# A nanobody against a DUF1659 protein

A lone phenylalanine is the only aromatic residue at this site, where a strand, loops and a helix meet. The target is a DUF1659 domain-containing protein from Eubacteriales, possibly just one domain of it.

Target sequence: MPVLTNPLNSRLQVKYSVGTDENGNSIIRTKTFSNIKASASNQDLMDVAQQLFSVQKHQVTSIIRVDENELINA

Starting nanobody: QVQLQESGGGLVQAGGSLRLSCAASRSISSLNLMNWYRQPPGMQRELVATISKSGVEIYADSVKGRFTISRDRARNTVYLQMNSLKPEDTGVYYCNALVRNPRTGKIEPYWGQGTQVTVSS

Backbone model:
């Protein structure tokens, strides 16, 4: 029997800069959004993150989708 | 130019439920993102829930499993169903829409006036 994947809920992590430390390195914080349905498209998640952060004064440095998959026998 | 009007706030005992409504002055199908925020007494406004144009729902960890965001496109209304309310849920709840301005490409925020929710112990 071939192995199938069963997607579990996803997380969306938005990393953003809040300034620099005493050594000139960027101070990066992460806002995590949990329990996102696996069926959400990458474009939708990118749009949500960009829109939410466009009205905040913080510069977004990366947007990360984290997926988990259960492996099962078909 | 979006006008938003919240309703449904009030005083409720812990463990109770309320449903907040946010009526929009134009079709919610044209809005990019609809959000609920709350401002607890003496604290900063915080995101509670988001629903995207395509139906992606996002919740703050503190309300997950207790609150549900939904929409009714025919009534141009977004709802927040709040169950199992706690005194910590007390605050002013604001409806917020994010709309892309077609002329500039910028995302512009629109806010309602807020509705008070008070959860007594």
């Amino acid at each position: 029997m071939p192995v199938l994947t069963n997607p579990l809920n996803s997380r969306l992590q938005v990393k953003y800069s809040v300034g620099t430390d005493e050594n000139g390195n960027s101070i990066i914080r992460t806002k995590t959004f949990s329990n996102i349905k696996a069926s959400a498209s990458n474009q939708d998640l990118m749009d949500v993150a960009q829109q939410l952060f466009s009205v905040q004064k913080h510069q977004v440095t990366s947007i990360i989708r984290v997926d988990e998959n259960e492996l099962i026998n078909a | 130019q979006v006008q938003l009007q919240e309703s449904g706030g009030g005083l409720v005992q812990a463990g109770g439920s309320l449903r907040l409504s946010c009526a929009a002055s134009r079709s919610i199908s044209s809005l990019n993102l609809m959000n609920w925020y709350r401002q607890p007494p003496g604290m900063q406004r915080e995101l509670v829930a988001t629903i995207s144009k395509s139906g992606v729902e996002i919740y703050a960890d503190s309300v997950k499993g207790r609150f549900t965001i939904s929409r009714d496109r025919a009534r141009n209304t977004v709802y927040l169903q709040m169950n199992s309310l706690k005194p910590e849920d007390t605050g002013v709840y604001y409806c917020n829409a994010l709309v892309r301005n077609p002329r500039t490409g910028k995302i512009e925020p629109y806010w309602g006036q807020g509705t008070q929710v008070t959860v007594s112990s």

Every structure and binding verdict here is a prediction from a modelled interface, not a measurement. Numbering is sequential along each chain. Substitutions always belong to the binder, and each mutant is built from and compared with the parent, the best design so far.

At the start, the binder's CDR1 and CDR3 loops rest on the target helix, while CDR2 spans target Phe33, Ile36, Asp44 and Val48.

## Between strand and helix

Problem: Say we change isoleucine 58 to methionine and isoleucine 107 to valine. Gain, loss or no real change in predicted binding?

Solution: A gain, and this mutant becomes the parent. In CDR2, Met58 keeps isoleucine's contacts with target Phe33, Ile36 and Val48 and adds Leu12, plausibly through its longer reach. In CDR3, Val107 still touches target Gln51. Binder Leu47 now meets target Phe33, and binder Tyr59 gains a backbone hydrogen bond to target Ser34 and packing against Asn35. Neither substitution can claim sole credit.

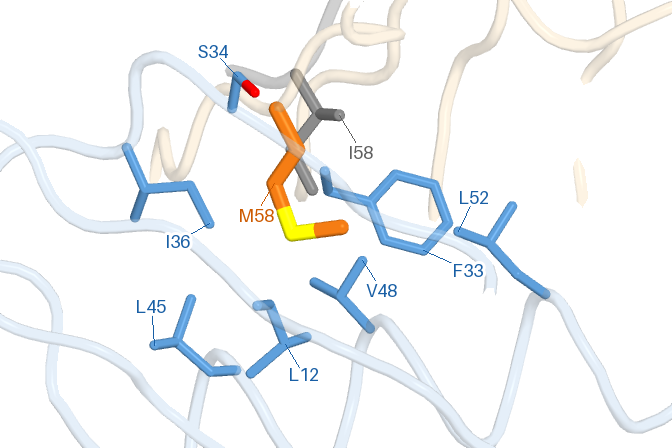
Isoleucine 58 to methionine near target Leu12, Phe33, Ile36 and Val48, with the old side chain gray, the new one orange and target residues blue. The close-ups each come from a single predicted structure, whose polar contacts are dashed; only those that persist from model to model count as bonds in the text.

Problem: How does leucine 33 to tryptophan, with serine 52 to valine, compare with the parent in predicted affinity?

Solution: It falls far short, with no reliable pose. The parent's Leu33, in CDR1, lies against target Val48 and Leu52, while its Ser52, in CDR2, only grazes Val48. The larger replacements may crowd the helix.

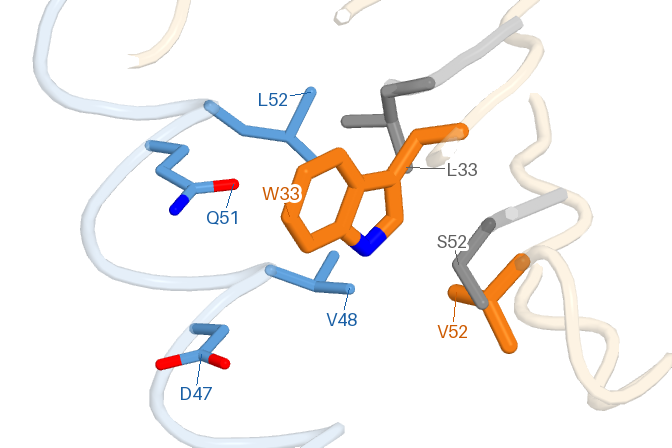
Leucine 33 to tryptophan and serine 52 to valine near target Val48, Gln51 and Leu52.

Problem: Is serine 52 to valine, with methionine 58 to leucine, predicted to raise affinity?

Solution: No, it lowers it sharply. Val52 presses on target Val48 and binder Leu33 gains target Gln51, but Leu58 no longer reaches target Leu12, and binder Leu47 leaves target Leu52. The new packing may not repay these losses.

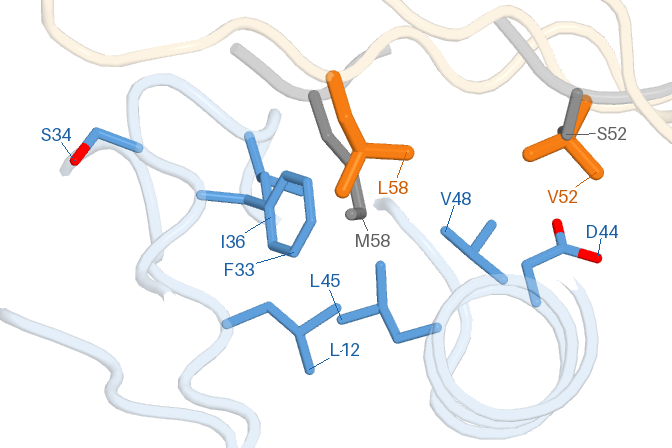
Methionine 58 to leucine and serine 52 to valine near target Leu12, Phe33 and Val48.

Problem: How is modelled binding affected by leucine 33 to alanine and methionine 58 to isoleucine?

Solution: Very negatively, and the model cannot place the binder with confidence. Alanine probably leaves a gap over target Val48 and Leu52, while isoleucine is the residue that originally missed target Leu12.

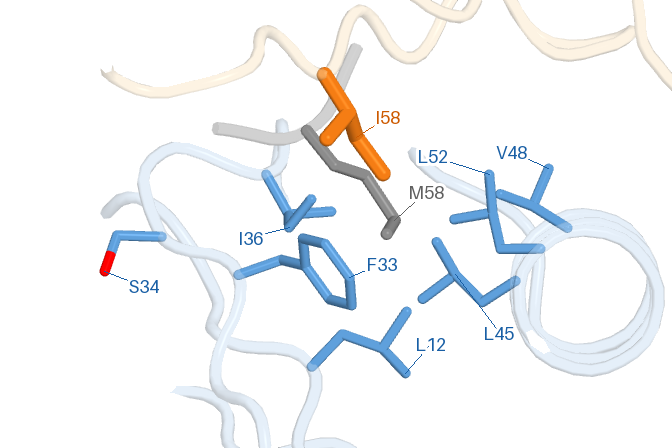
Methionine 58 to isoleucine near target Leu12, Phe33, Ile36 and Val48.

## The rim and the helix face

Problem: Is serine 54 to lysine, with valine 56 to tyrosine, predicted to strengthen or weaken binding?

Solution: Neither; it stays about the same, and the parent is retained. In CDR2, Lys54 replaces serine's hydrogen bond to target Asp44 with a salt bridge and packing. Tyr56 covers target Ala40 and Asp44, as valine does. This edge seems to have room for larger residues.

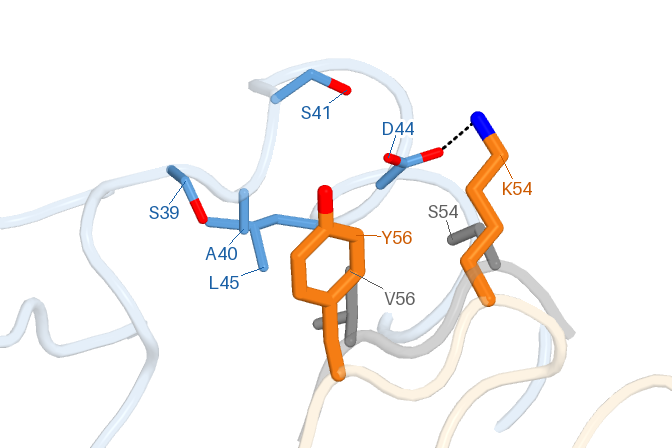
Valine 56 to tyrosine and serine 54 to lysine near target Ala40 and Asp44.

Problem: Quick check on tyrosine 59 to tryptophan plus leucine 98 to alanine: predicted gain, loss or wash?

Solution: A large loss, without a dependable pose. Tyr59 in CDR2 pairs with the backbone of target Ser34 and rests on Asn35, while Leu98 in CDR3 covers target Gln51 and Leu52. Added bulk at the strand or lost hydrophobic cover on the helix could be responsible.

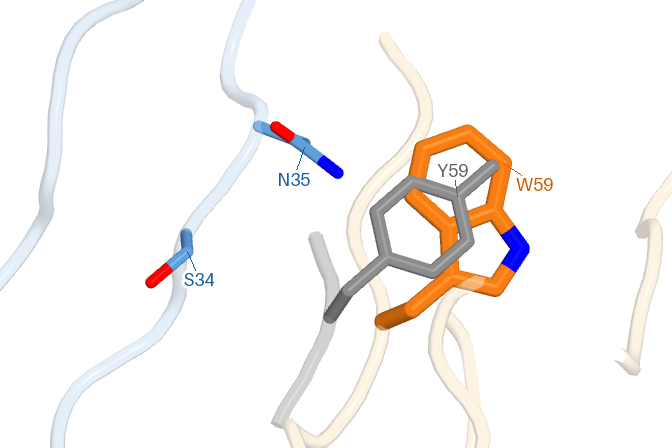
Tyrosine 59 to tryptophan near target Ser34 and Asn35.

Problem: Suppose we change leucine 98 to valine and valine 107 to glutamine. Does predicted binding rise, fall or hold?

Solution: It falls steeply, and no convincing pose emerges. Both parent residues touch target Gln51, and Leu98 also meets target Leu52. Shortening one and making the other polar may loosen CDR3's hold on the helix.

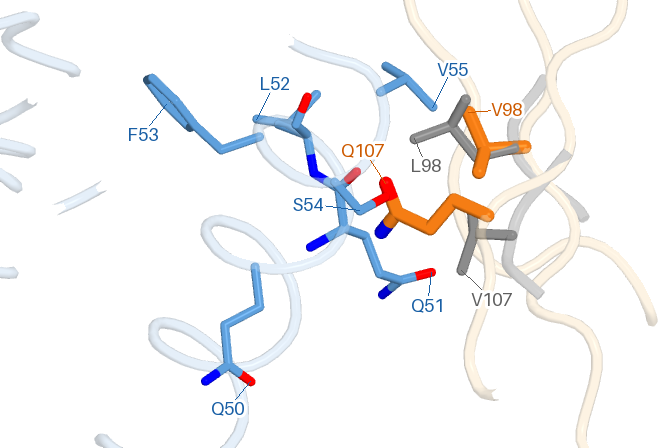
Valine 107 to glutamine and leucine 98 to valine, laid onto the parent's pose near target Gln51, Leu52 and Val55.

Problem: How does asparagine 32 to glycine, with leucine 33 to methionine, compare with the parent in modelled affinity?

Solution: It falls short. Gly32 gives up asparagine's faint contact with target Gln51, while Met33 keeps target Val48 and Leu52 and adds Gln51. The contacts do not explain the drop, though both substitutions could make CDR1 more flexible.

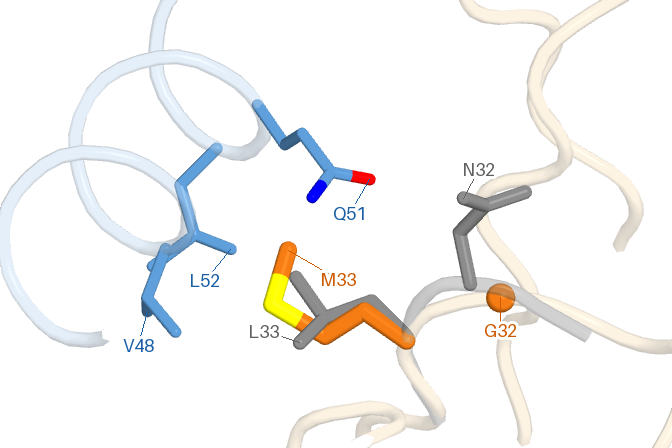
Leucine 33 to methionine and asparagine 32 to glycine near target Val48, Gln51 and Leu52.

Problem: Is asparagine 32 to tyrosine, with valine 56 to aspartate, expected to improve affinity?

Solution: No, it greatly reduces it and leaves the pose uncertain. Val56 lies against target Ala40 and Asp44, so an aspartate there probably meets charge repulsion. Tyrosine also adds bulk where Asn32 merely brushes target Gln51.

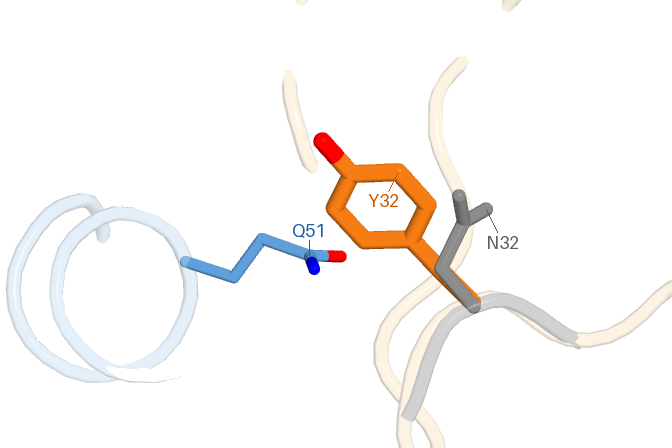
Asparagine 32 to tyrosine, laid onto the parent's pose near target Gln51.

## The strand edge and neighbouring loops

Problem: How is predicted binding affected by asparagine 32 to isoleucine and tyrosine 59 to arginine?

Solution: Negatively, and the binder adopts a different pose. Ile32 settles against target Asp47, Val48 and Gln51, but Arg59 loses tyrosine's hold on target Ser34 and Asn35. The helix contacts may not compensate for releasing the strand.

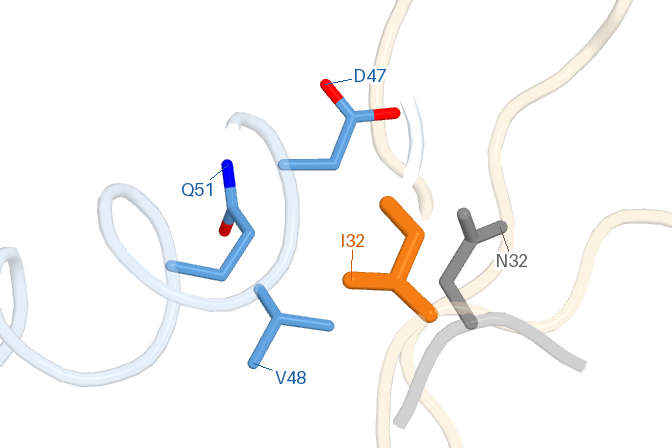
Asparagine 32 to isoleucine near target Asp47, Val48 and Gln51, with the parent laid onto the new pose.

Problem: Is serine 54 to threonine, with tyrosine 59 to aspartate, predicted to strengthen or weaken binding?

Solution: To strengthen it, giving a new parent. Thr54 preserves the hydrogen bond to target Asp44. Asp59 keeps tyrosine's contacts and adds a hydrogen bond to target Asn35. In the framework, Leu47 gains a backbone hydrogen bond to target Lys31 and Asp61 pairs with the backbone of target Thr32, although binder Lys64 leaves target Ser34. This extended bonding along the strand may explain the pair's benefit.

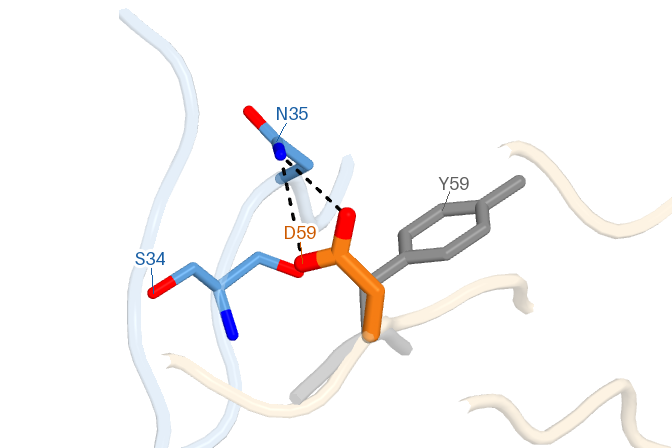
Tyrosine 59 to aspartate near target Ser34 and Asn35.

Problem: Serine 52 to aspartate plus proline 109 to leucine: predicted gain, loss or wash?

Solution: A loss. In CDR3, Leu109 touches target Val55 just as proline does. Asp52 puts a charge against hydrophobic target Val48, which may unsettle CDR2. Binder Thr50 gains target Leu52, but Thr54, Val56 and Leu98 lose target Asp44, Ala40 and Leu52, respectively.

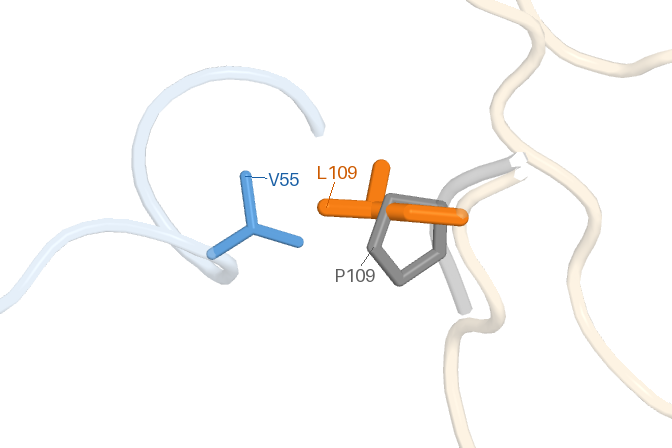
Proline 109 to leucine near target Val55.

Problem: Say we introduce methionine 34 to isoleucine, valine 56 to isoleucine and arginine 100 to isoleucine. Gain, loss or no change in modelled binding?

Solution: A gain, and all three carry forward. Position 34 in CDR1 still has no steady target contact, Ile56 keeps target Ala40 and Asp44, and position 100 in CDR3 still only skims target Gln51. Binder Leu33 picks up Gln51 as Leu98 releases it, and Val107 gains target Ser54. These small shifts do not reveal which substitution helps.

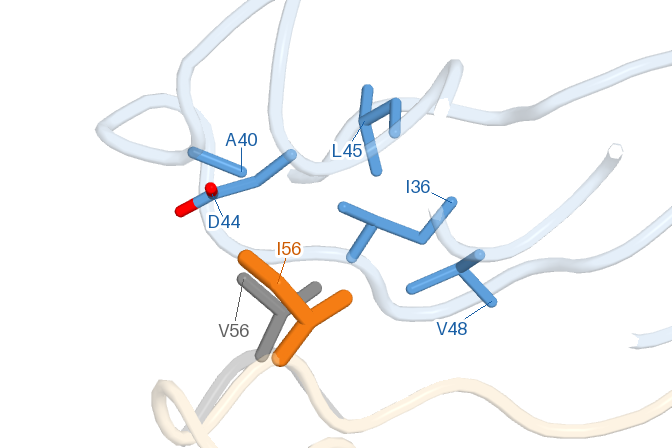
Valine 56 to isoleucine near target Ile36, Ala40 and Asp44.

## Around target Val48

Problem: How does asparagine 32 to alanine, with leucine 33 to phenylalanine, compare with the parent in expected affinity?

Solution: It falls far below, with no trustworthy pose. Alanine removes a polar group that skims target Gln51. Leu33 fits against target Val48, Gln51 and Leu52, where a rigid ring may be hard to accommodate.

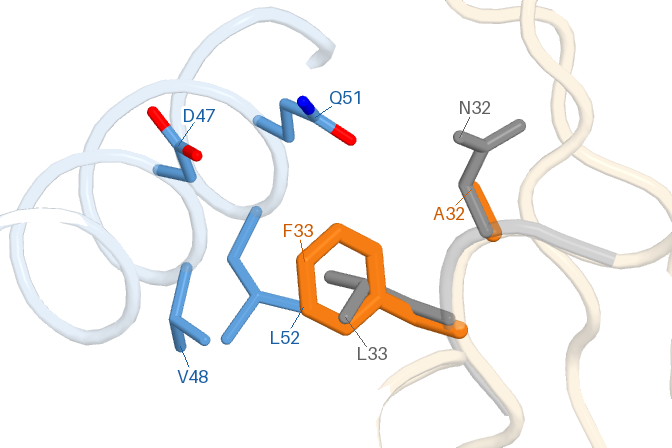
Leucine 33 to phenylalanine and asparagine 32 to alanine near target Val48, Gln51 and Leu52.

Problem: Does threonine 50 to arginine, with serine 52 to glycine, raise predicted affinity?

Solution: No, it cuts it severely, and the pose is unresolved. Both parent residues, in CDR2, lightly touch target Val48, and Thr50 also grazes target Leu52. Arginine probably forces a bulky charge into this hydrophobic area, and glycine may slacken the loop.

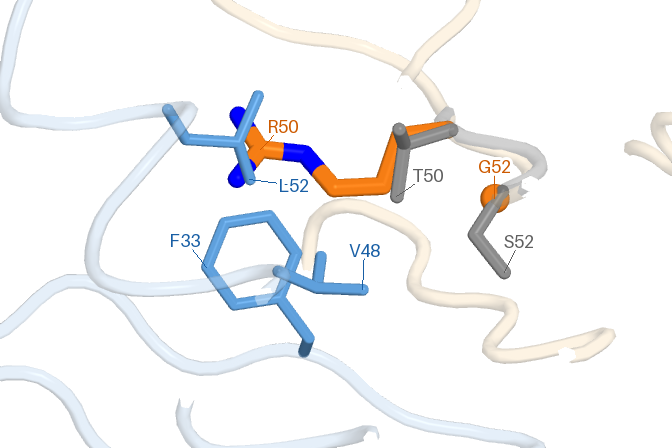
Threonine 50 to arginine and serine 52 to glycine, laid onto the parent's pose near target Phe33, Val48 and Leu52.

Problem: How do serine 52 to alanine and methionine 58 to tryptophan affect computed binding?

Solution: Very negatively. Ala52, like serine, hardly meets target Val48. Trp58 keeps methionine's partners and adds target Leu45, Ala49 and Leu52, while binder Ile56 also gains Leu45. Yet the hydrogen bonds from binder Leu47 to target Lys31 and from Thr54 to target Asp44 disappear. The ring may wedge the surfaces apart.

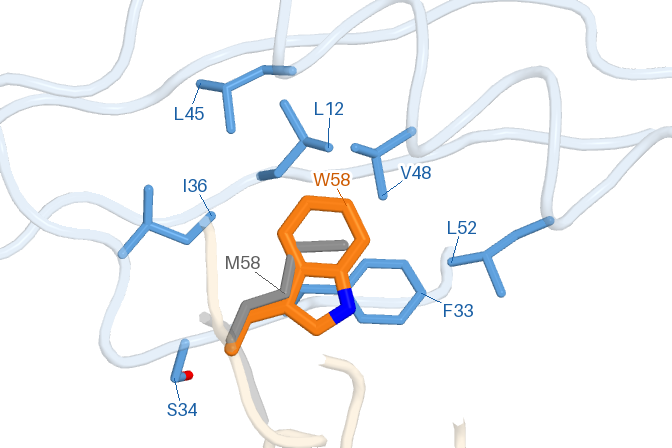
Methionine 58 to tryptophan near target Leu12, Phe33, Leu45 and Leu52.

Problem: Is threonine 54 to serine, with methionine 58 to leucine, predicted to strengthen or weaken binding?

Solution: To weaken it. Binder Ser54 retains the hydrogen bond to target Asp44. Leu58 keeps target Phe33, Ile36 and Val48 but again misses Leu12, suggesting that methionine's reach matters, although it is never changed alone.

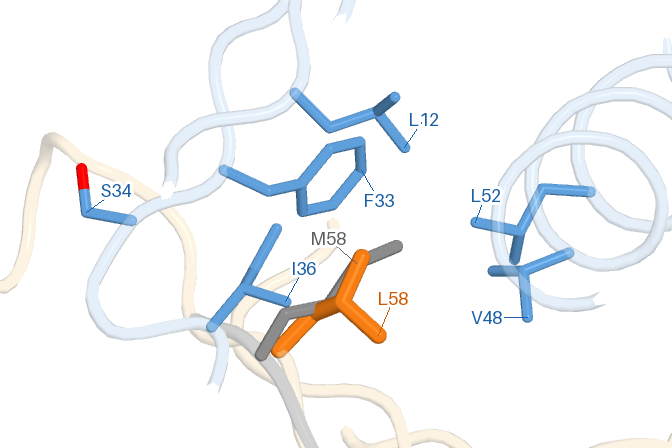
Methionine 58 to leucine near target Leu12, Phe33, Ile36 and Val48.

Problem: Threonine 54 to phenylalanine, isoleucine 56 to methionine and isoleucine 100 to tyrosine: predicted gain, loss or wash?

Solution: A heavy loss. Met56 extends to target Leu45 and Val48, but Phe54 cannot supply threonine's hydrogen bond to target Asp44. Tyr100 loses the light contact with target Gln51, and binder Val107 leaves target Ser54. Losing the acid's polar partner is a plausible contributor.

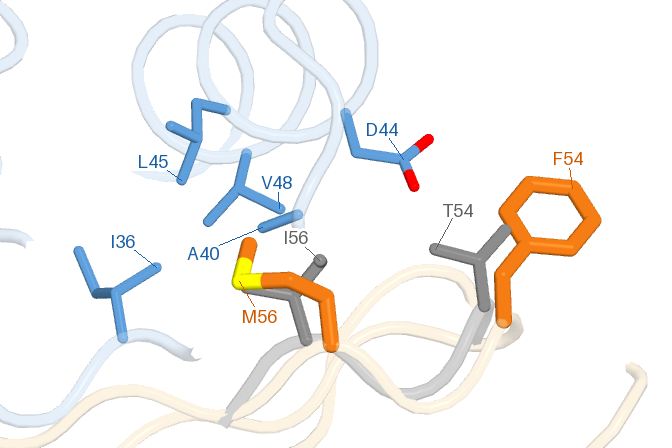
Isoleucine 56 to methionine and threonine 54 to phenylalanine near target Ala40, Asp44, Leu45 and Val48.

## What this target wants

The best design carries Ile34, Thr54, Ile56, Met58, Asp59, Ile100 and Val107. It is predicted to bind far better than the starting nanobody, with a confidently modelled interface.

Final sequence: QVQLQESGGGLVQAGGSLRLSCAASRSISSLNLINWYRQPPGMQRELVATISKTGIEMDADSVKGRFTISRDRARNTVYLQMNSLKPEDTGVYYCNALVINPRTGKVEPYWGQGTQVTVSS

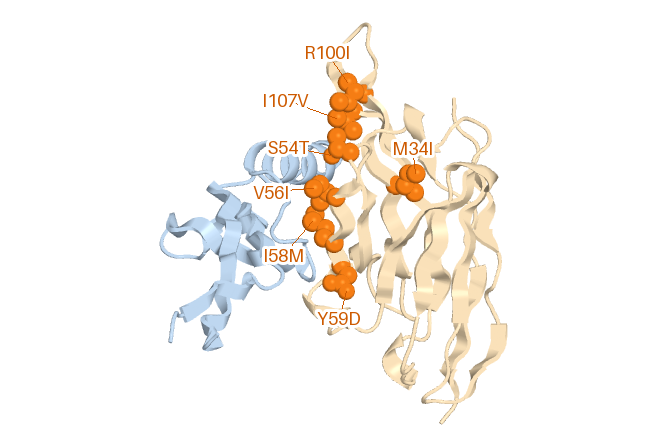
The final complex, with the target pale blue, the binder pale orange and side chains that differ from the start as orange spheres.

Because the substitutions come in groups, preferences at single positions are inferences. The predictions favor a long, slender hydrophobic residue at binder position 58, where methionine spans target Leu12, Phe33, Ile36 and Val48. Along the helix they favor aliphatic cover from binder Leu33, Leu98, Val107 and Pro109, with framework Leu47 bridging helix and strand.

Around that core, they favor hydrogen bonds from binder Leu47, Asp59 and Asp61 to the target stretch from Lys31 to Asn35. Target Asp44 appears to want a hydrogen-bond donor at binder position 54, with an uncharged residue such as isoleucine at 56.

The predictions argue against aromatic rings at binder positions 33 and 58, shorter side chains at 33 and 98, an acid at 56, and replacing Asn32, Thr50 or Ser52. Extra packing is not favored when it comes at the cost of the surrounding hydrogen bonds.